# Nanobody design against cytochrome c oxidase assembly factor 6

Target, cytochrome c oxidase assembly factor 6 from Protostomia: MSKSVGPISGKADREKCWGARDNYWNCLSRHEEKLGKEKASEKCAELRKPYESFCSRTWVKHFDRRREYLKFRAKVESGENPLPEEKEFKISGYKPESS

Starting nanobody, numbered sequentially along the chain: QVQLVESGGGLVQPGGSLRLSCAASGFTISDYSSNWYRQVPGQGLEWVTSIFTDGFIEYADSVKGRFTVSRDNPKSTVSLQMNSLKPEDTGVYYCMALHEDNFGITHWGQGTQVTVSS

Folding the sequences together gives this model.
């Protein structure tokens, strides 16, 4: 009689969570630029389900915020305005290259 | 009213150390991520490190193991300890606060010059 010995805990769970997060993030990235955040979220809803299933609620909240932060950081480094369209982006004393 | 002021920059030889400070006033820094960016003349901004409201810290690969960021919420200060400095670390260092629930709210300092040269 064989028992199912549980899977490698911790590492396997992290890999499932991170894999599902990345699948969801990649889907959002494919669609957000053309469709906007709301429609991209709808299009990727099926990928959000395993992401919410494999990752804890605390980690889902953390990763959702982190994705937005990483987008903000990328825009700052590329010289794009990282703020909502109606807000002016200013850095005191900083002069953009292409002015 | 709202202000971030960096200090502690200067001229240092390769292998040396500097400690940058960022003093916040007019807002509650514990509601914000605290971030350091740097700019080499003729280039855009480069992210260096962040410390988030939950205490998570992240470093750019180019500074890992050499730089240490810290925050003192009661004193409203953010510090960047820079060790084993290299000429490529030369630039103007900016402190930035980003509200973690509203990314439309940012505050930037005026920058402090760090020069690593023989």
């Amino acid at each position: 009689m064989s028992k199912s010995v549980g899977p490698i805990s911790g590492k396997a769970d992290r890999e499932k969570c991170w894999g599902a997060r990345d699948n969801y993030w990649n889907c959002l990235s494919r669609h957000e630029e053309k469709l906007g955040k709301e429609k991209a979220s709808e299009k990727c809803a099926e990928l959000r389900k395993p992401y919410e299933s494999f990752c804890s609620r605390t980690w889902v909240k953390h990763f959702d915020r982190r994705r937005e932060y990483l987008k903000f950081r990328a825009k700052v480094e590329s010289g794009e305005n990282p703020l909502p369209e109606e807000k002016e982006f200013k850095i005191s004393g900083y002069k953009p290259e292409s002015s | 009213q709202v202000q971030l002021v960096e200090s502690g920059g200067g001229l240092v030889q390769p292998g040396g150390s500097l400690r940058l400070s960022c003093a916040a006033s007019g807002f509650t820094i514990s509601d914000y991520s605290s971030n350091w960016y740097r700019q080499v003349p003729g280039q855009g901004l480069e992210w260096v490190t962040s410390i988030f409201t939950d205490g998570f810290i992240e470093y750019a690969d180019s500074v890992k193991g050499r730089f240490t960021v810290s925050r003192d919420n009661p004193k409203s200060t953010v510090s960047l300890q820079m060790n084993s400095l290299k000429p490529e670390d030369t630039g103007v260092y900016y402190c930035m606060a980003l509200h973690e629930d509203n990314f439309g709210i940012t505050h930037w300092g005026q920058g402090t010059q760090v020069t690593v040269s023989s």

All structures and changes in binding described here were computed, not measured.

## Step 1: Asn35Asp, Phe52Ser, Glu58Asp and Leu98Ile

In the starting nanobody, the first reference, Asn35 in CDR1 hydrogen-bonded to target Tyr69. In CDR2, Phe52 lay against that tyrosine and Glu58 formed salt bridges with target Arg66 and Arg73, while Leu98 in CDR3 touched target Tyr69 and Phe72.

Together the mutations were predicted to be harmful and were dropped. The variant could not be placed reliably on the target. Disturbing several neighbors of Tyr69 at once may have been the cause.

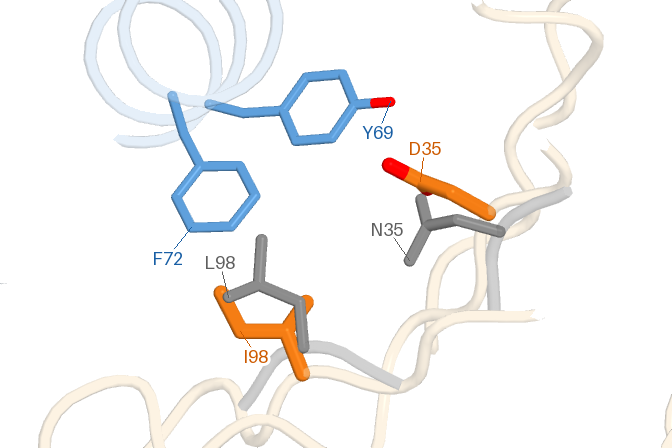
Leu98Ile and Asn35Asp near target Tyr69 and Phe72, overlaid on the earlier pose, with old side chains gray, new ones orange and target residues blue. These views use one predicted model apiece and draw its polar contacts as dashes; the text goes by what most predictions agree on, which may be fewer bonds.

## Step 2: Glu58Leu

Leucine replaced the CDR2 glutamate that paired with target Arg66 and Arg73. Predicted affinity decreased sharply, and the reference stood. Again the binding position was uncertain. A hydrophobic side chain probably fits poorly beside these arginines, whose charge it cannot offset.

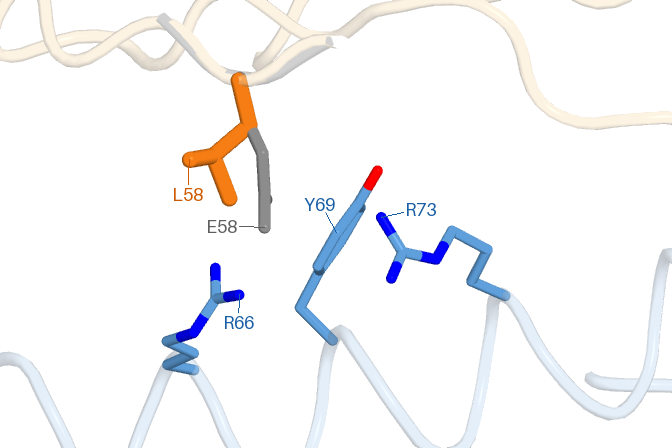
Glu58Leu overlaid on the earlier pose, near target Arg66, Tyr69 and Arg73.

## Step 3: Phe103Val

Phe103 in CDR3 rested against target Glu68, Tyr69 and Phe72. Valine was predicted to be harmless but was not adopted. It still reached Glu68 and Phe72, though not Tyr69, and framework Trp108 lost touch with target Val76. A large ring seemed unnecessary at position 103.

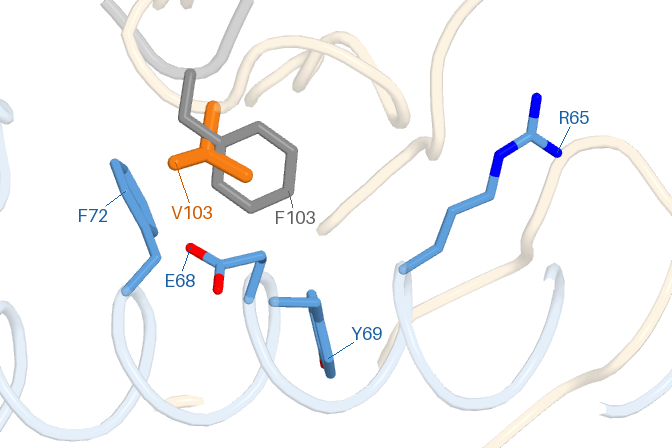
Phe103Val with target Arg65, Glu68, Tyr69 and Phe72.

## Step 4: Leu98Tyr

This mutation put an aromatic ring in place of the CDR3 leucine that contacted target Tyr69 and Phe72. The variant scored above the reference and replaced it.

Tyr98 met the same target rings, while the binder's Phe103 withdrew from them. The broad face of tyrosine probably covered this aromatic patch better than leucine had.

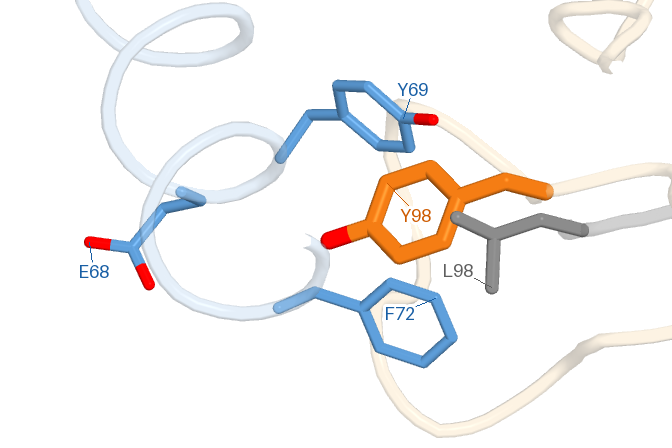
Leu98Tyr with target Glu68, Tyr69 and Phe72.

## Step 5: Tyr98Ile, Asp101Val, Phe103Lys and Thr106Met

All four positions lay in CDR3. Tyr98 touched target Tyr69 and Phe72, Asp101 formed a salt bridge with Arg65, Phe103 touched Glu68, and Thr106 touched Phe72. The combination scored below the reference and was set aside.

Ile98 kept only Phe72, Val101 had no stable partner, and Lys103 merely grazed target Leu83. Met106 extended from Phe72 to target Leu83 and Phe89, and the binder's Asp54 took up a salt bridge with Arg65. These gains apparently did not repay the losses, though no single mutation could be blamed.

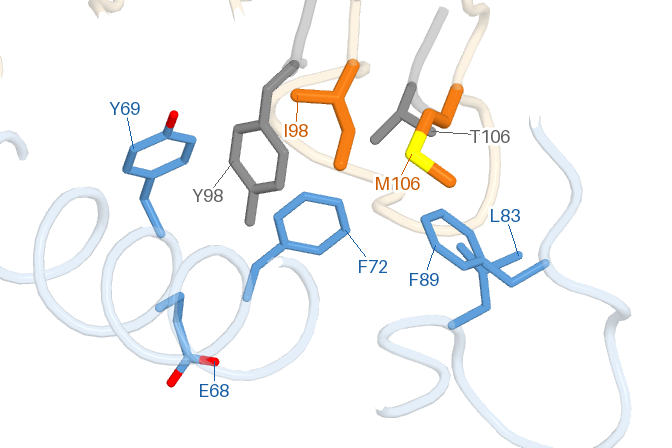
Thr106Met and Tyr98Ile with target Glu68, Tyr69, Phe72, Leu83 and Phe89.

## Step 6: Asn35His

In the reference, CDR1 Asn35 both leaned on target Tyr69 and hydrogen-bonded to it. Histidine was predicted to be helpful and was carried forward.

His35 preserved both interactions. Elsewhere, the binder's Ser50 lost its hydrogen bond to Tyr69 and its Phe56 came against target Arg66. The imidazole may have offered a better packing surface while remaining polar enough for the tyrosine hydroxyl.

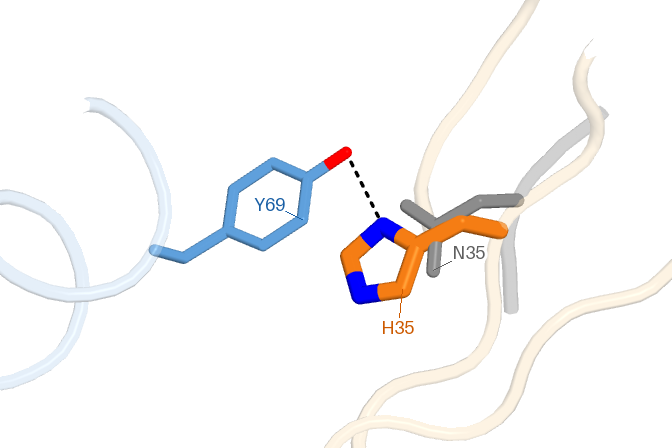
Asn35His beside target Tyr69.

## Step 7: His35Phe, Tyr98His, Asp101Glu and Phe103Leu

His35 was hydrogen-bonded to target Tyr69. Tyr98 covered Tyr69 and Phe72 and by now also hydrogen-bonded to the backbone of target Glu68. Asp101 paired with target Arg65, and Phe103 touched Glu68. The variant scored far below the reference and was discarded.

Phe35 touched Tyr69 without a hydrogen bond, His98 retained only Phe72, Glu101 found no lasting partner, and Leu103 stayed on Glu68. The weakened hold around Tyr69 was a plausible cause, but the mutations' effects could not be separated here.

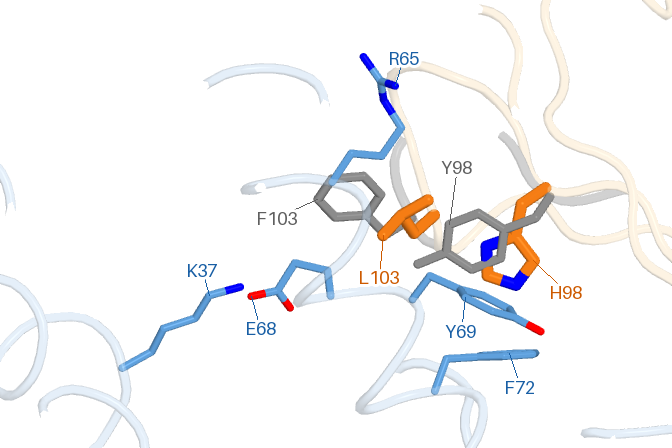
Tyr98His and Phe103Leu with target Arg65, Glu68, Tyr69 and Phe72.

## Step 8: Tyr98Lys

Lysine replaced the CDR3 tyrosine that spanned target Tyr69 and Phe72 and bonded to the Glu68 backbone. This was predicted to be very harmful, so Tyr98 stayed.

Lys98 touched only Tyr69, and the nanobody shifted on the target. Framework Tyr37 came away from target Arg73, and Gln39 from target Tyr94 and Lys95. A flexible, charged chain was probably a poor substitute for a ring on this aromatic surface.

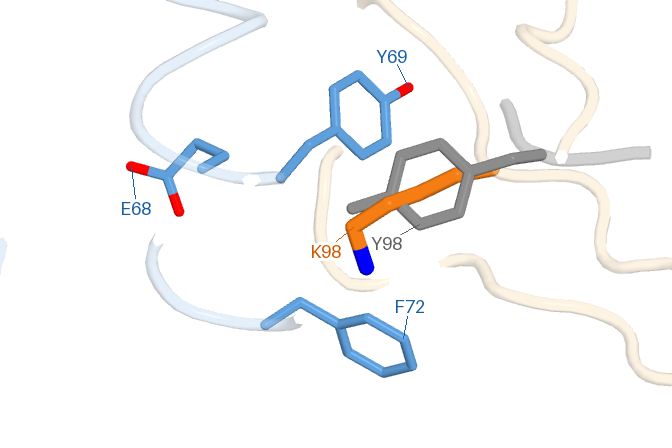
Tyr98Lys with target Glu68, Tyr69 and Phe72.

## Step 9: His35Val

His35, the CDR1 hydrogen-bonding partner of target Tyr69, was changed to valine. A large decrease in predicted affinity followed, and the histidine was retained.

Val35 made no consistent target contact. The binder's Ser50 regained its hydrogen bond to Tyr69, but Tyr37 lost its own, and Trp108 left target Phe72. Valine was likely too short and too nonpolar to engage the tyrosine.

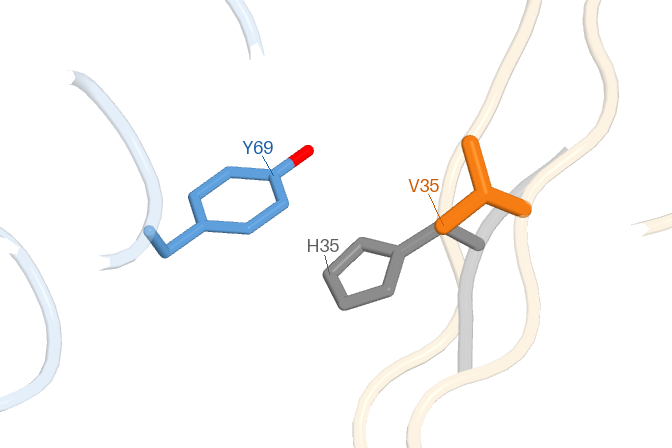
His35Val beside target Tyr69.

## Step 10: Phe103Tyr

A hydroxyl was added to the CDR3 ring that touched target Glu68. The variant scored about level with the reference, which remained in place. Tyr103 kept that contact and added none, supporting the view that this position was permissive.

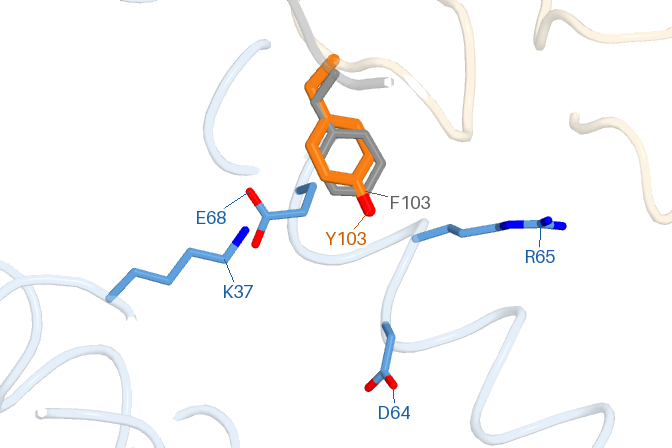
Phe103Tyr with target Lys37, Asp64, Arg65 and Glu68.

## Step 11: Phe56Tyr, Glu58Asp, Glu100Gly and Phe103Leu

In CDR2, Phe56 lay on target Arg66 and Glu58 paired with Arg66 and Arg73. In CDR3, Glu100 formed a salt bridge with target Arg65 and Phe103 touched Glu68. The set was predicted to be harmless, without displacing the reference.

Tyr56 stayed on Arg66, but Asp58 had no steady partner. Gly100 only brushed Arg65, Leu103 only brushed target Pro84, and the binder's Asp54 gained contact with target Trp59. The salt bridges from positions 58 and 100 thus seemed dispensable in this combination. Unlike the leucine of step 2, aspartate kept a negative charge at 58, which may explain the difference.

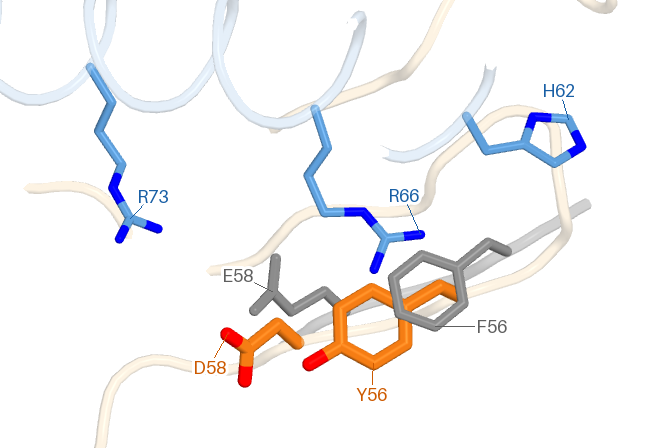
Phe56Tyr and Glu58Asp with target His62, Arg66 and Arg73.

## Step 12: His35Phe

Here phenylalanine alone replaced the CDR1 histidine that packed against and hydrogen-bonded to target Tyr69. Predicted affinity decreased steeply, and the mutation was rejected.

No dependable binding pose emerged. Together with the valine result, this suggested that position 35 needed a hydrogen-bonding group as well as reach. The same mutation could also have accounted for much of the drop in step 7.

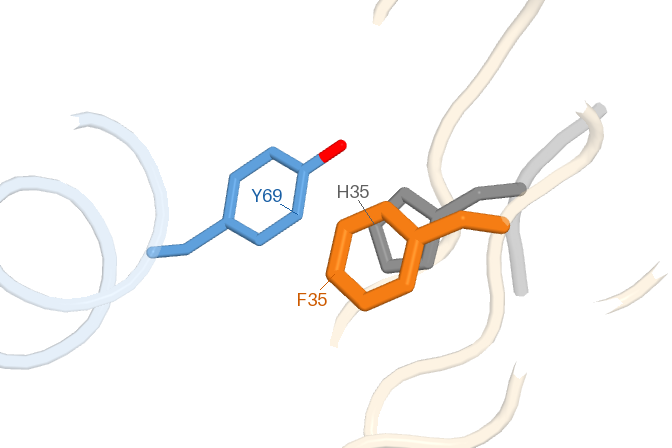
His35Phe beside target Tyr69.

## Step 13: Gly104His

Gly104 in CDR3 made only glancing contact with target Leu83. Histidine left predicted affinity essentially unchanged and was not kept. It settled against Pro84 in the same target loop, so there was room for a side chain, although this contact brought no evident benefit.

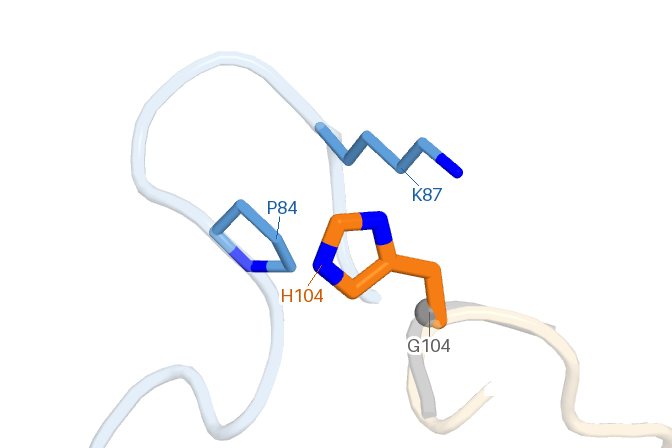
Gly104His with target Pro84 and Lys87.

## Step 14: Asp31Glu, Phe103Tyr, Gly104Val and Thr106Asn

Asp31 in CDR1 had no regular target contact. In CDR3, Phe103 touched target Glu68, Gly104 grazed Leu83, and Thr106 touched Phe72. Predicted affinity increased, and this variant became the reference.

Tyr103 now lay on target Leu83 and Pro84, and Val104 on Pro84 and Lys87. Asn106 stayed on Phe72, Glu31 remained without a partner, and Tyr98 gained a hydrogen bond to the backbone of target Tyr69. Fuller packing against the target loop may have helped, but the credit belonged to the set, since Phe103Tyr alone had been neutral.

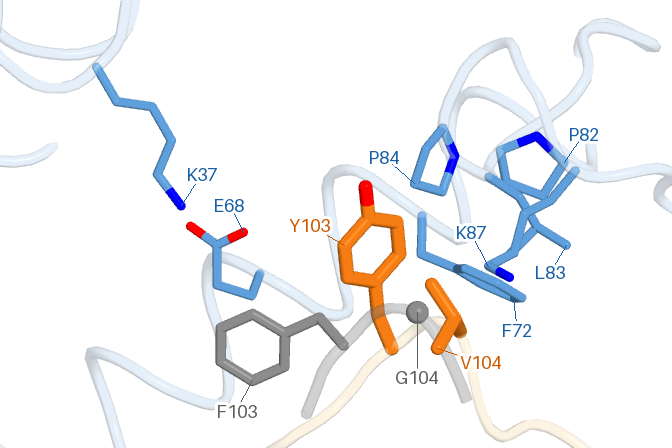
Phe103Tyr and Gly104Val with target Glu68, Phe72, Leu83, Pro84 and Lys87.

## Step 15: Phe52Tyr

Phe52 in CDR2 rested on target Arg66 and Tyr69. With tyrosine the design scored much like the reference, so phenylalanine stayed. The new ring had the same partners, and its hydroxyl apparently contributed little.

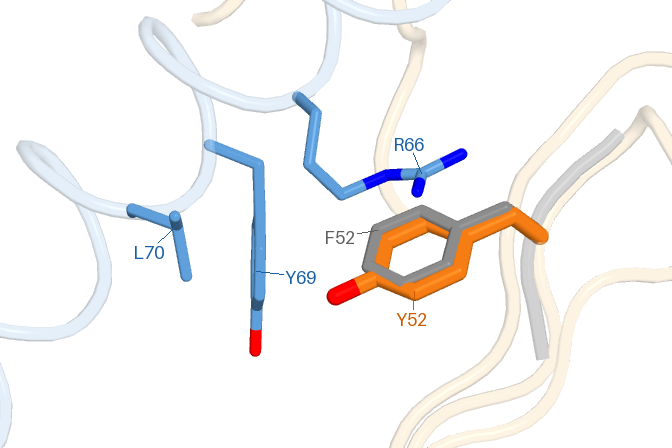
Phe52Tyr with target Arg66, Tyr69 and Leu70.

## Step 16: Tyr98Arg

Arginine replaced the CDR3 tyrosine that covered target Tyr69 and Phe72 and hydrogen-bonded to the Tyr69 backbone. The mutation was predicted to be strongly harmful and was not carried forward.

Arg98 still touched both rings and bonded to the backbone of target Glu68. The binder's Trp47 and Ser50 gained hydrogen bonds to Tyr69, while Phe52, Asp54 and Tyr103 lost packing on target Arg66, His62 and Leu83, respectively. These exchanges did not clearly explain so large a drop. As with lysine, positive charge may have been unwelcome on an aromatic patch flanked by target arginines.

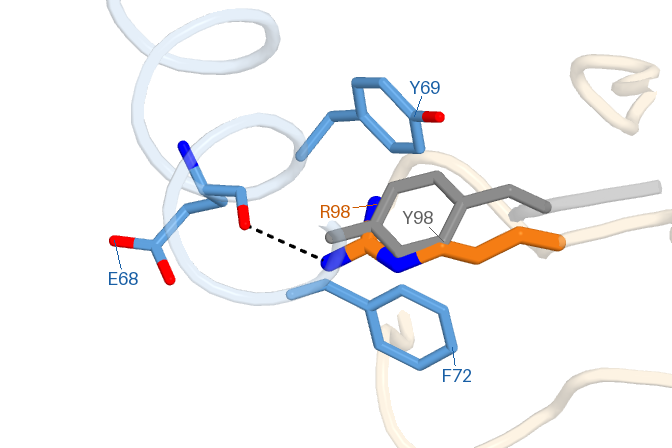
Tyr98Arg with target Glu68, Tyr69 and Phe72.

## What the target wants from a binder

The best design came from step 14 and carried Asp31Glu, Asn35His, Leu98Tyr, Phe103Tyr, Gly104Val and Thr106Asn. It scored far above the start, with a confidently modelled interface.

Final sequence: QVQLVESGGGLVQPGGSLRLSCAASGFTISEYSSHWYRQVPGQGLEWVTSIFTDGFIEYADSVKGRFTVSRDNPKSTVSLQMNSLKPEDTGVYYCMAYHEDNYVINHWGQGTQVTVSS

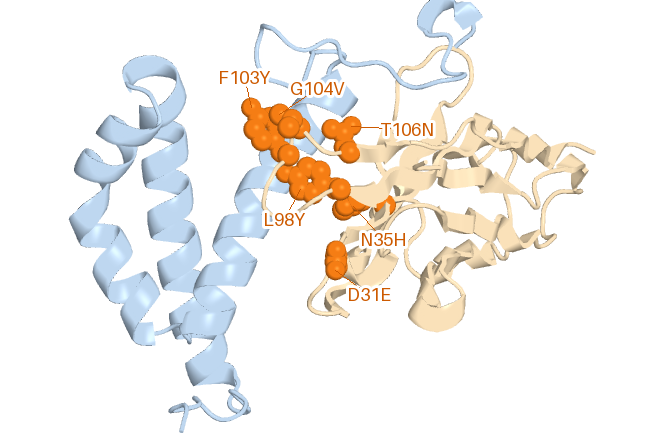
The final complex, with the target pale blue, the binder pale orange and side chains that differ from the start as orange spheres.

The interface centered on target Tyr69 and Phe72. Here the predictions favored a polar ring, histidine, at binder position 35 and a large, uncharged aromatic, tyrosine, at 98. Position 52 accepted phenylalanine or tyrosine.

Target Arg65, Arg66 and Arg73 were met by the binder's acidic Asp54, Glu58, Glu100 and Asp101, though not every salt bridge appeared essential. Binder positions 103 and 104 tolerated variety, and in the best design their tyrosine and valine covered the target loop from Leu83 to Lys87.

The framework supplied much of the remaining contact. Its Tyr37, Leu45, Trp47, Tyr94 and Trp108 formed a largely hydrophobic face against target Arg73, Val76, Phe89, Ile91 and Tyr94. These residues were never varied, so their preferences remained untested.

The predictions argued most strongly against nonpolar valine or phenylalanine at binder position 35, lysine or arginine at 98, and leucine in place of the acid at 58.